Q: The target is an HPr family phosphocarrier protein from Pectinatus: MITRRMTIENPLGLHAAYAARLAAFARKSGSSIFLRKKGKKLARAADMVAVLGMLVRAGDELEILVDGLDEIEDMQKFMELIISLDR

The starting minibinder is: SSALEEKLEDPDAFIDENGDVNYDIYIALMQRAAEGNIDVDIVERKVDKAIESGSREAIVLALNIAAVGLEYATDEEDIEALERFKERAERALA

Predicted complex (target, then binder):
Amino acid sequence: MITRRMTIENPLGLHAAYAARLAAFARKSGSSIFLRKKGKKLARAADMVAVLGMLVRAGDELEILVDGLDEIEDMQKFMELIISLDR
Amino acid sequence: SSALEEKLEDPDAFIDENGDVNYDIYIALMQRAAEGNIDVDIVERKVDKAIESGSREAIVLALNIAAVGLEYATDEEDIEALERFKERAERALA
Repeated sequence: MITRRMTIENPLGLHAAYAARLAAFARKSGSSIFLRKKGKKLARAADMVAVLGMLVRAGDELEILVDGLDEIEDMQKFMELIISLDR
Repeated sequence: SSALEEKLEDPDAFIDENGDVNYDIYIALMQRAAEGNIDVDIVERKVDKAIESGSREAIVLALNIAAVGLEYATDEEDIEALERFKERAERALA
């Protein structure tokens, strides 16, 4: 299991359209992908409702946890997806 | 508890008179939308209240409810209504 951190810069935060794309990626991944905001419980990235319930806003640091045989590659692809959506 | 379900239909429970969001109501509405058990008239009222409040956070959260509703809706009239509510919220954020 590996962990990375990034700051969300989208002015609307991690809203529904972005959460849907992240959930789709996570469902197809061979790795388990989790998201956490400081002081909160882990949310499965594949669970769009849980992710939207995190209330991730612009400026928030998002912790990403990936666990699997291909976790390094899956982490890289997932972060690239977030960066592409965060604009 | 039925107390939370009663609040789901209360027109003022989601966003209070100060424009503050009740996050327990938000989470509950999201869960009902994901179960396919949300009334689109309730979603419309929540979207309209958020827009009237002028709070960008409230509008984003109402948009999230509508978007989850769209993900799980199967009735064509509900889909069309939710798409209109989603567009209205998106325009208000633009």

A: All structures and outcomes here are computed predictions, untested by experiment.

Q: Is changing the binder's Ile27 to Ala, Met30 to Lys, Glu57 to Ala and Val68 to Thr likely to hurt the interaction?

A: Yes, predicted binding falls sharply. In the starting design, Ile27 rests on target Gly53, Met30 on target Val49 and Leu52, and Val68 on target Met48, while Glu57 forms a salt bridge with target Arg57. The variant has no reliable pose. Losing nonpolar surface and a charge pair could explain that, but no single change can be blamed.

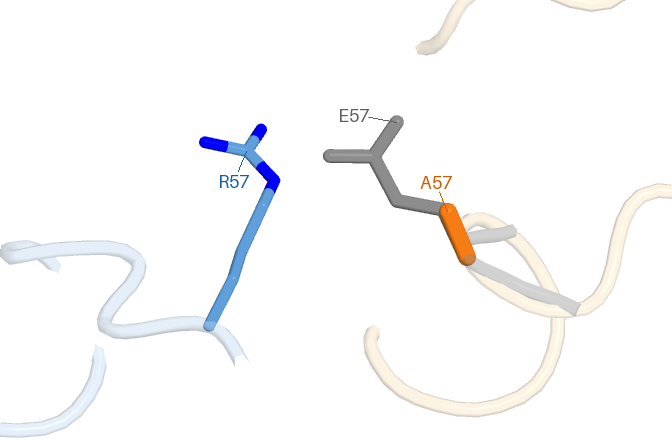
Glu57 to Ala by target Arg57, overlaid on the earlier pose, with old side chains gray, new ones orange and target residues blue. Throughout, dashed lines are the polar contacts of just the one model drawn; the text counts only contacts that most of the models share.

Q: Is a variant with Tyr23 to Phe, Met30 to Gln, Gln31 to Ile and Asn64 to Phe worth pursuing?

A: No, it is predicted to bind far worse. Tyr23 lies against target Leu55 and hydrogen-bonds to target Arg57, and Gln31 grazes target Val49. Asn64 nestles against target Ala16 and Leu52, hydrogen-bonding to the Ala16 backbone. Phenylalanine can make neither bond, which may be why no clear placement emerges.

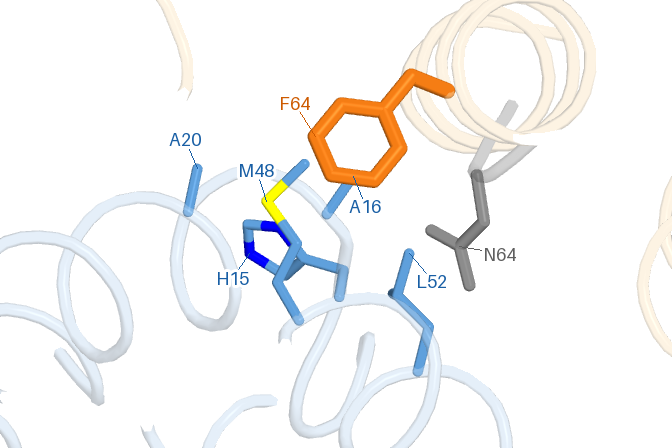
Asn64 to Phe among target His15, Ala16, Met48 and Leu52.

Q: Do Gln31 to Glu, Glu57 to Met, Val60 to Phe and Asn64 to Ile improve the design?

A: No, they bring a large predicted regression. The salt bridge and the Asn64 hydrogen bond both become impossible, and a bulky ring replaces the small valine beside target Leu12. The new contacts are too uncertain to read.

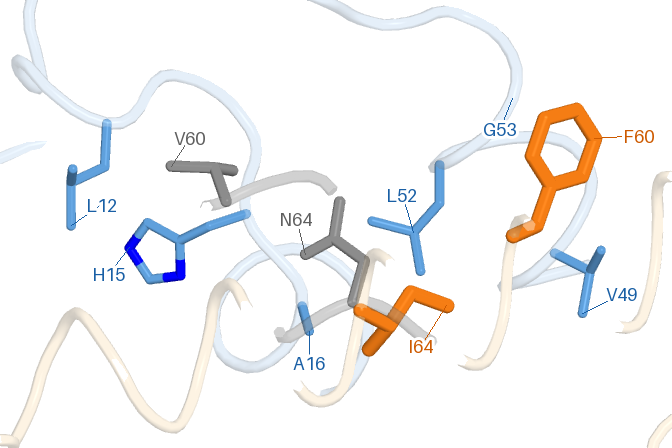
Asn64 to Ile and Val60 to Phe near target Leu12, Ala16 and Leu52.

Q: Tell me whether Met30 to Ala, Val60 to Arg, Glu71 to Tyr and Leu93 to Glu affect binding.

A: They seem to: modelled binding weakens greatly, with no dependable pose. Val60 and Leu93 both contact target Leu12, so the changes put charges where a greasy side chain needs cover. Alanine also shortens the reach of position 30, while Glu71 only brushes target Arg27 to begin with.

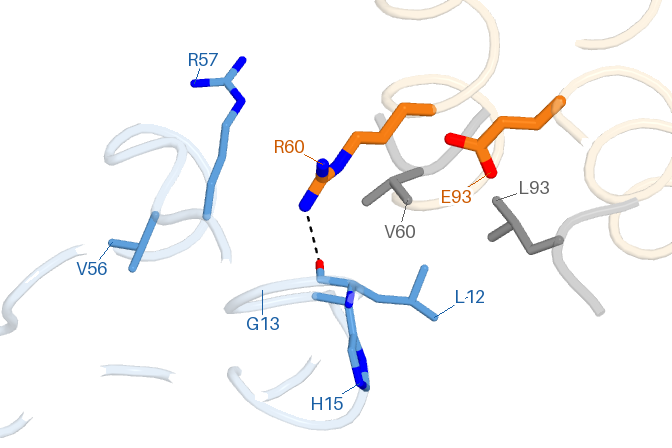
Val60 to Arg and Leu93 to Glu around target Leu12.

Q: Do Tyr26 to Met, Met30 to Trp, Gln31 to Tyr and Arg56 to Phe impair binding?

A: Yes, severely in the prediction, and the binder finds no settled position. Tyr26 leans on target Leu55 and hydrogen-bonds to the backbone of target Leu52, a bond methionine cannot supply. Large rings at 30 and 31 may also crowd target Val49. Arg56 has only a glancing contact with target Leu12 to lose.

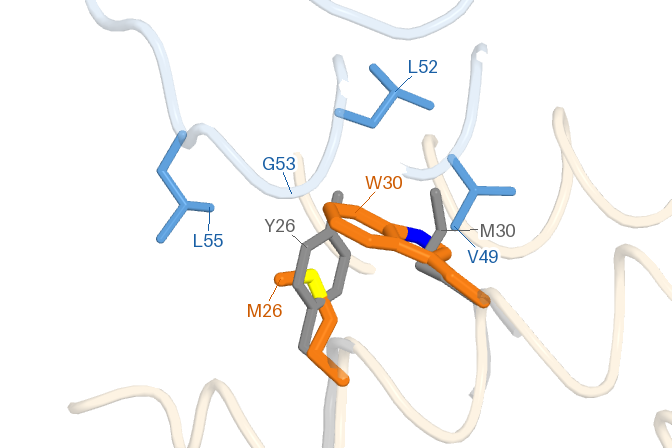
Met30 to Trp and Tyr26 to Met near target Val49, Leu52 and Leu55, overlaid on the earlier pose.

Q: Is the binder worse than the best design so far after Tyr23 to Phe, Gln31 to His and Leu61 to Ile?

A: Yes, it is expected to bind much worse. Tyr23 loses the hydroxyl that reaches target Arg57, and Leu61, which also sits against target Leu55, changes shape. Without a trustworthy pose, these effects cannot be separated from that of the histidine.

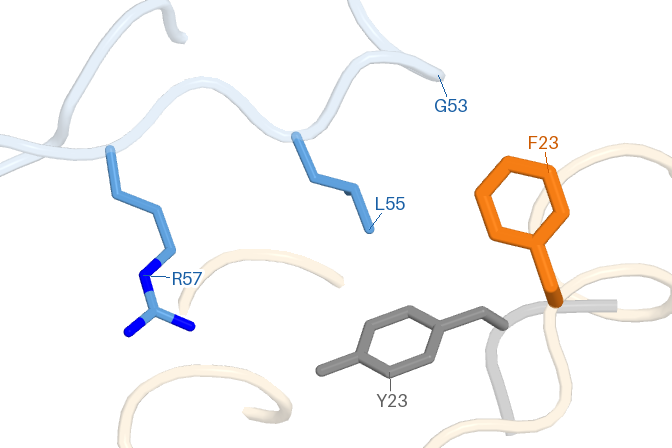
Tyr23 to Phe beside target Gly53, Leu55 and Arg57.

Q: Are Ile27 to Phe, Asn64 to Leu and Leu93 to Lys likely to hurt the interaction?

A: Yes, the predicted loss is large and the pose uncertain. Phenylalanine may be too big for the close approach to target Gly53, leucine lacks the amide that bonds to target Ala16, and lysine brings charge to target Leu12.

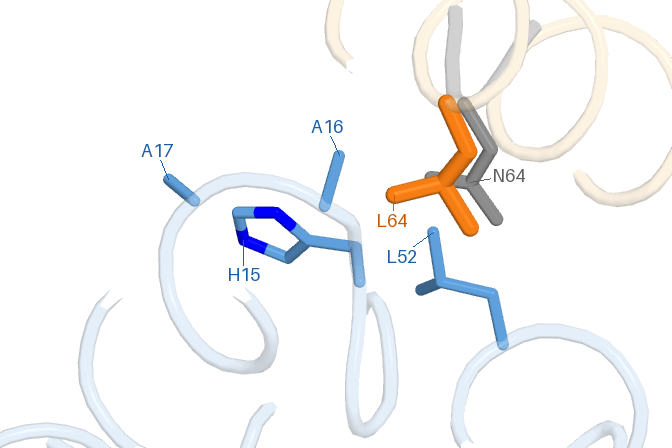
Asn64 to Leu near target His15, Ala16 and Leu52, overlaid on the earlier pose.

Q: Is Leu61 to Ile alone worth pursuing?

A: No, it is predicted to bind worse and cannot be placed reliably. Both side chains are equally greasy, so shape is the likely issue. Isoleucine branches next to the backbone, which suits a helix less well and may spoil the fit against target Leu55.

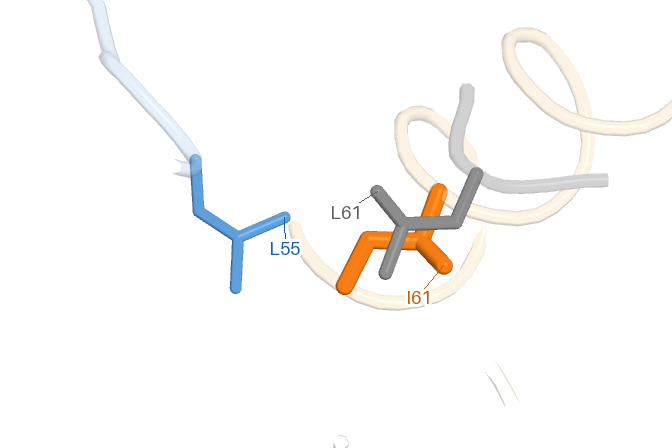
Leu61 to Ile beside target Leu55.

Q: Do Met30 to His, Arg56 to Lys and Leu93 to Phe represent an improvement?

A: No, computed binding drops steeply, leaving no clear pose. A polar ring replaces the flexible methionine on target Val49 and Leu52, and a larger ring replaces the leucine on target Leu12. Either could fit poorly, whereas position 56 keeps its charge.

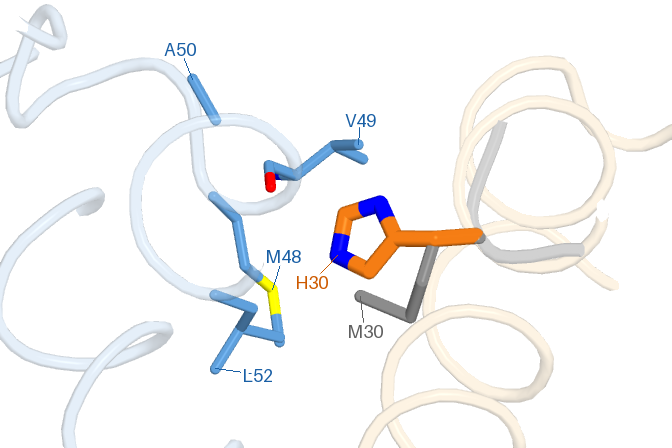
Met30 to His near target Val49 and Leu52, overlaid on the earlier pose.

Q: Tell me whether Tyr26 to Ser, Met30 to Leu, Glu57 to Lys and Leu93 to Phe affect binding.

A: They appear to: predicted binding is far weaker, and the placement is unresolved. Serine is probably too short to replace Tyr26 at target Leu52 and Leu55, and lysine would face target Arg57 with a like charge. The effects of the two nonpolar swaps are hidden among these.

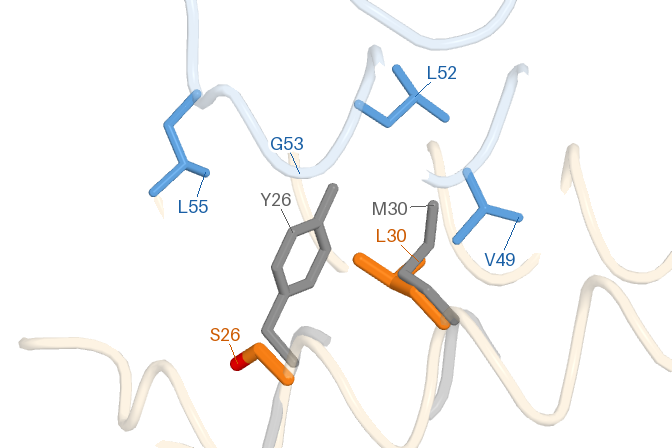
Met30 to Leu and Tyr26 to Ser near target Val49, Leu52 and Leu55, overlaid on the earlier pose.

Q: Do Ile15 to Val, Glu83 to Ala and Lys86 to Tyr impair binding?

A: No, they improve predicted binding, and all three carry forward. None of the old residues has a steady target contact. Of the new ones, only Tyr86, in the fifth helix, skims target Ala16 and Ala17. That light touch hardly explains the gain, which belongs to the group.

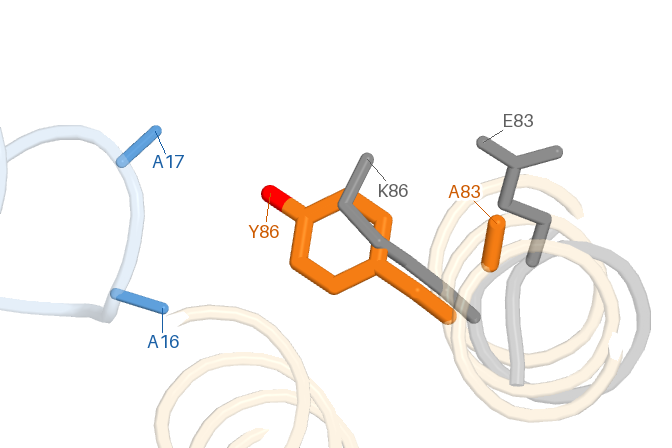
Lys86 to Tyr and Glu83 to Ala, with target Ala16 and Ala17.

Q: Is the binder worse than the best design so far after Ala13 to Asp, Tyr26 to Leu, Glu57 to Thr and Tyr86 to Ala?

A: Yes, far worse in the prediction, with no credible pose. Ala13 sits in a loop without steady target contact, and Tyr86 contributes little contact. The likelier costs are the Tyr26 hydrogen bond to target Leu52 and the salt bridge to target Arg57.

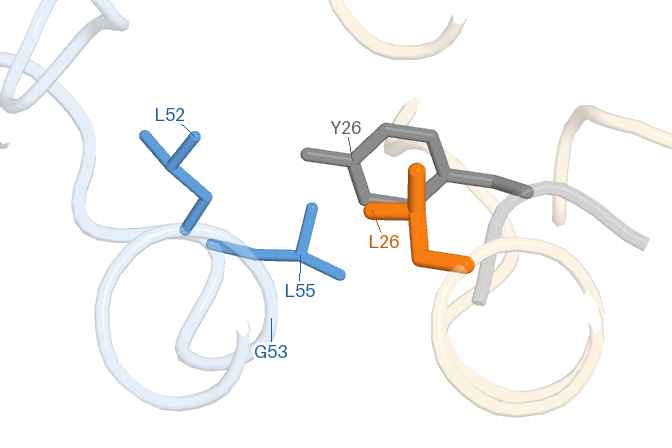
Tyr26 to Leu near target Leu52, Gly53 and Leu55, overlaid on the earlier pose.

Q: Are Tyr23 to Met, Leu61 to Met and Asn64 to Met likely to hurt the interaction?

A: Yes, predicted binding suffers badly and the pose becomes unreliable. Methionine could offer nonpolar contact to target Leu55 and Leu52, but it cannot reproduce the hydrogen bonds from Tyr23 to target Arg57 or from Asn64 to target Ala16.

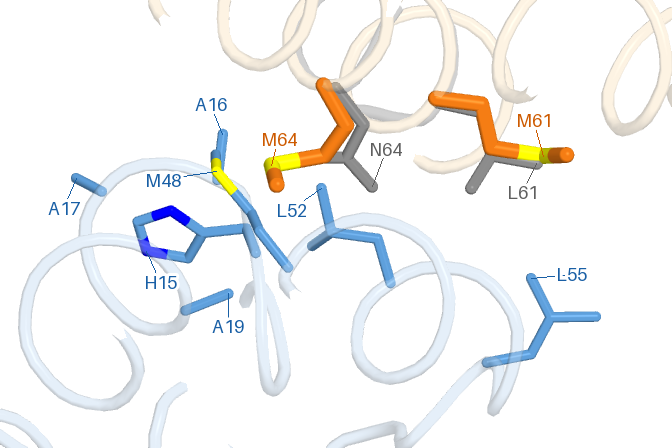
Asn64 to Met and Leu61 to Met near target Ala16, Leu52 and Leu55, overlaid on the earlier pose.

Q: Is Met30 to Leu alone worth pursuing?

A: Yes, it is predicted to bind better, and it is kept. In the second helix, methionine touches target Val49 and Leu52, while leucine holds only Leu52. The gain may come from a less flexible side chain that is still nonpolar. Round ten's loss therefore probably stems from its other changes.

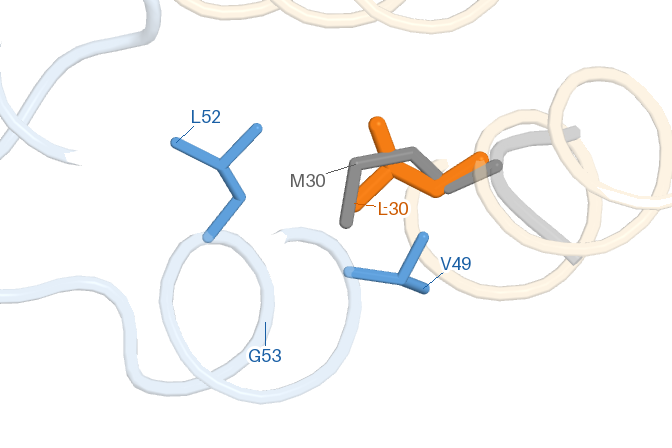
Met30 to Leu beside target Val49, Leu52 and Gly53.

Q: Does Val60 to Trp represent an improvement?

A: No, it is a predicted regression. Valine rests on target Leu12; tryptophan hydrogen-bonds to that residue's backbone and reaches target Leu55 and Arg57. Leu30 and Val68 also pick up target Val49 and Met48, respectively. However, Tyr23 loses its bond to target Arg57, and Tyr26 loses its hold on target Leu52 and Leu55. The big ring seems to displace more valuable interactions than it adds.

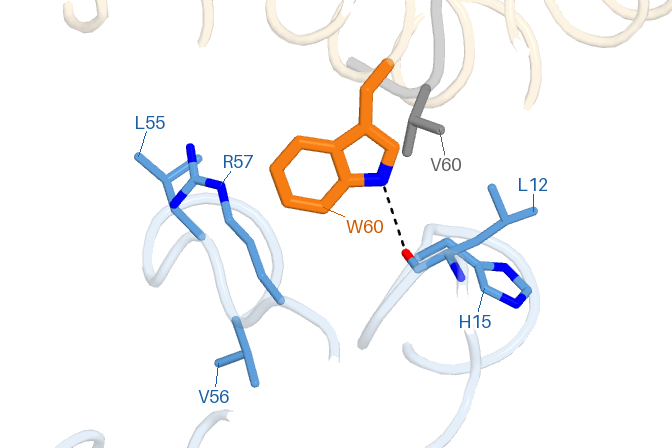
Val60 to Trp near target Leu12, Leu55 and Arg57.

Q: Tell me whether Arg88 to Lys affects binding.

A: It doesn't appear to: predicted binding is about the same, and Arg88 stays. Both residues are positive, and neither touches the target steadily from this spot in the fifth helix.

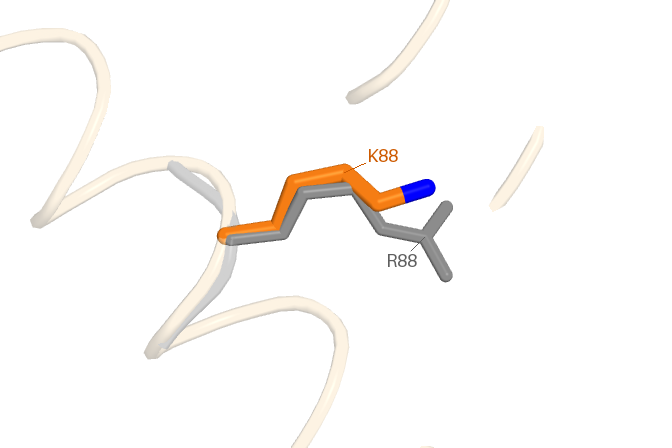
Arg88 to Lys, with no target residue close enough to draw.

Q: Do Glu35 to Ala and Ala67 to Gly impair binding?

A: No, predicted binding improves greatly, and both are adopted. Position 35 has no steady target contact either way. Ala67 grazes target Ala16, and glycine grazes target Met48 too. Leu63 and Asn64 now meet target His15, and Leu30 gains target Val49, though Val60 leaves target Leu12. Removing a methyl group may let the fourth helix settle closer, but neither change is tested alone.

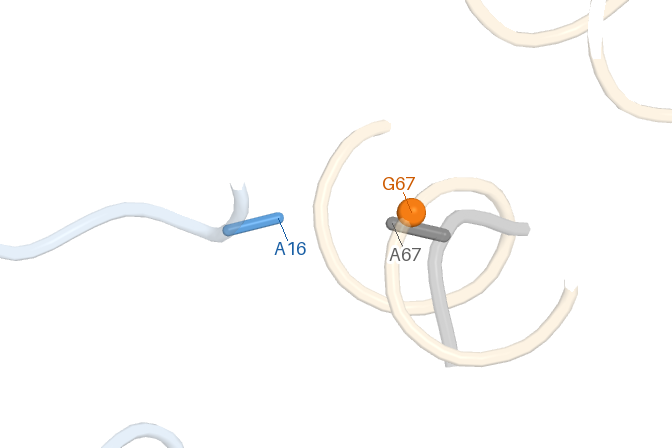
Ala67 to Gly beside target Ala16.

Q: Is the binder worse than the best design so far after Asp20 to Glu and Glu87 to Ala?

A: Yes, it is expected to bind far worse. Neither the loop position 20 nor the helical position 87 contacts the target steadily, before or after. Leu30 slips off target Val49, but that scarcely accounts for so large a drop. An effect on the binder's own fold is possible.

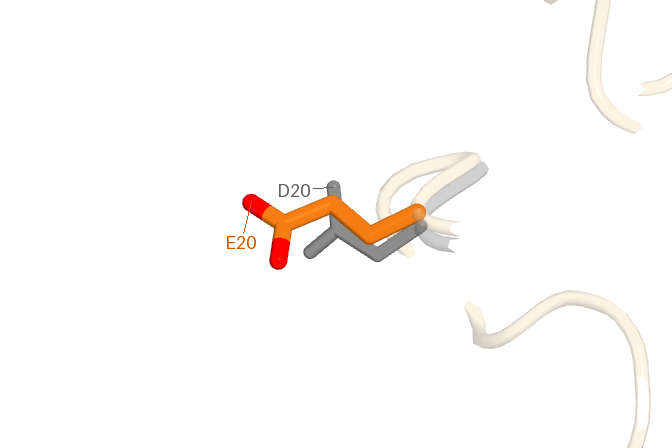
Asp20 to Glu, with no target residue close enough to draw.

Q: Are Ser2 to Pro, Ile42 to Leu, Ile59 to Thr and Tyr72 to Phe likely to hurt the interaction?

A: No, they are predicted to help, and all are retained. They lie at the chain's start and in the third and fourth helices, without steady target contact in either form, so the contacts don't explain the gain.

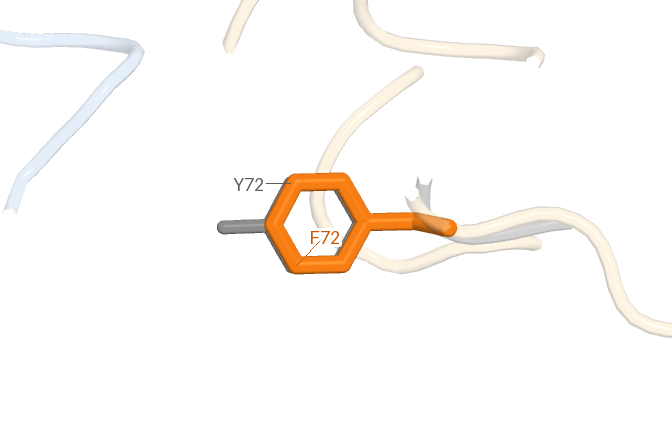
Tyr72 to Phe, with no target residue close enough to draw.

Q: Which design is best overall?

A: The one combining the changes from rounds eleven, fourteen, seventeen and nineteen. It has a confidently modelled interface and is predicted to bind far better than the start: SPALEEKLEDPDAFVDENGDVNYDIYIALLQRAAAGNIDVDLVERKVDKAIESGSREATVLALNIAGVGLEFATDEEDIEALARFYERAERALA

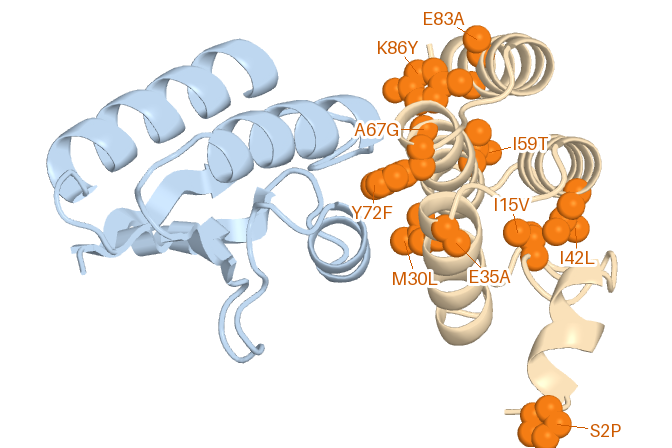
The final complex, with the target pale blue, the binder pale orange and side chains that differ from the start as orange spheres.

Q: What does this target want from a binder?

A: The predictions favor nonpolar cover from the binder's second and fourth helices. Leu30 covers target Val49 and Leu52, Ile27 meets target Gly53, and Tyr23, Tyr26 and Leu61 surround target Leu55. Leu63 lies on target His15, and Val68 and Glu71 on target Met48, while Leu93 in the fifth helix covers target Leu12.

They also favor keeping the polar anchors: Tyr26 to the backbone of target Leu52, Asn64 to the backbone of target Ala16, and the acidic Glu57 to target Arg57. Every variant replacing one fares poorly, though always alongside other changes. The Tyr23 hydrogen bond is absent from the final model, so it may matter less.

The clearest single preferences are leucine over methionine at 30, leucine over isoleucine at 61 and valine over tryptophan at 60. Glycine at 67 is favored together with Ala35. The predictions argue against crowding the interface with large rings, putting charge on its nonpolar patches, or assuming that positions away from the target are free to change.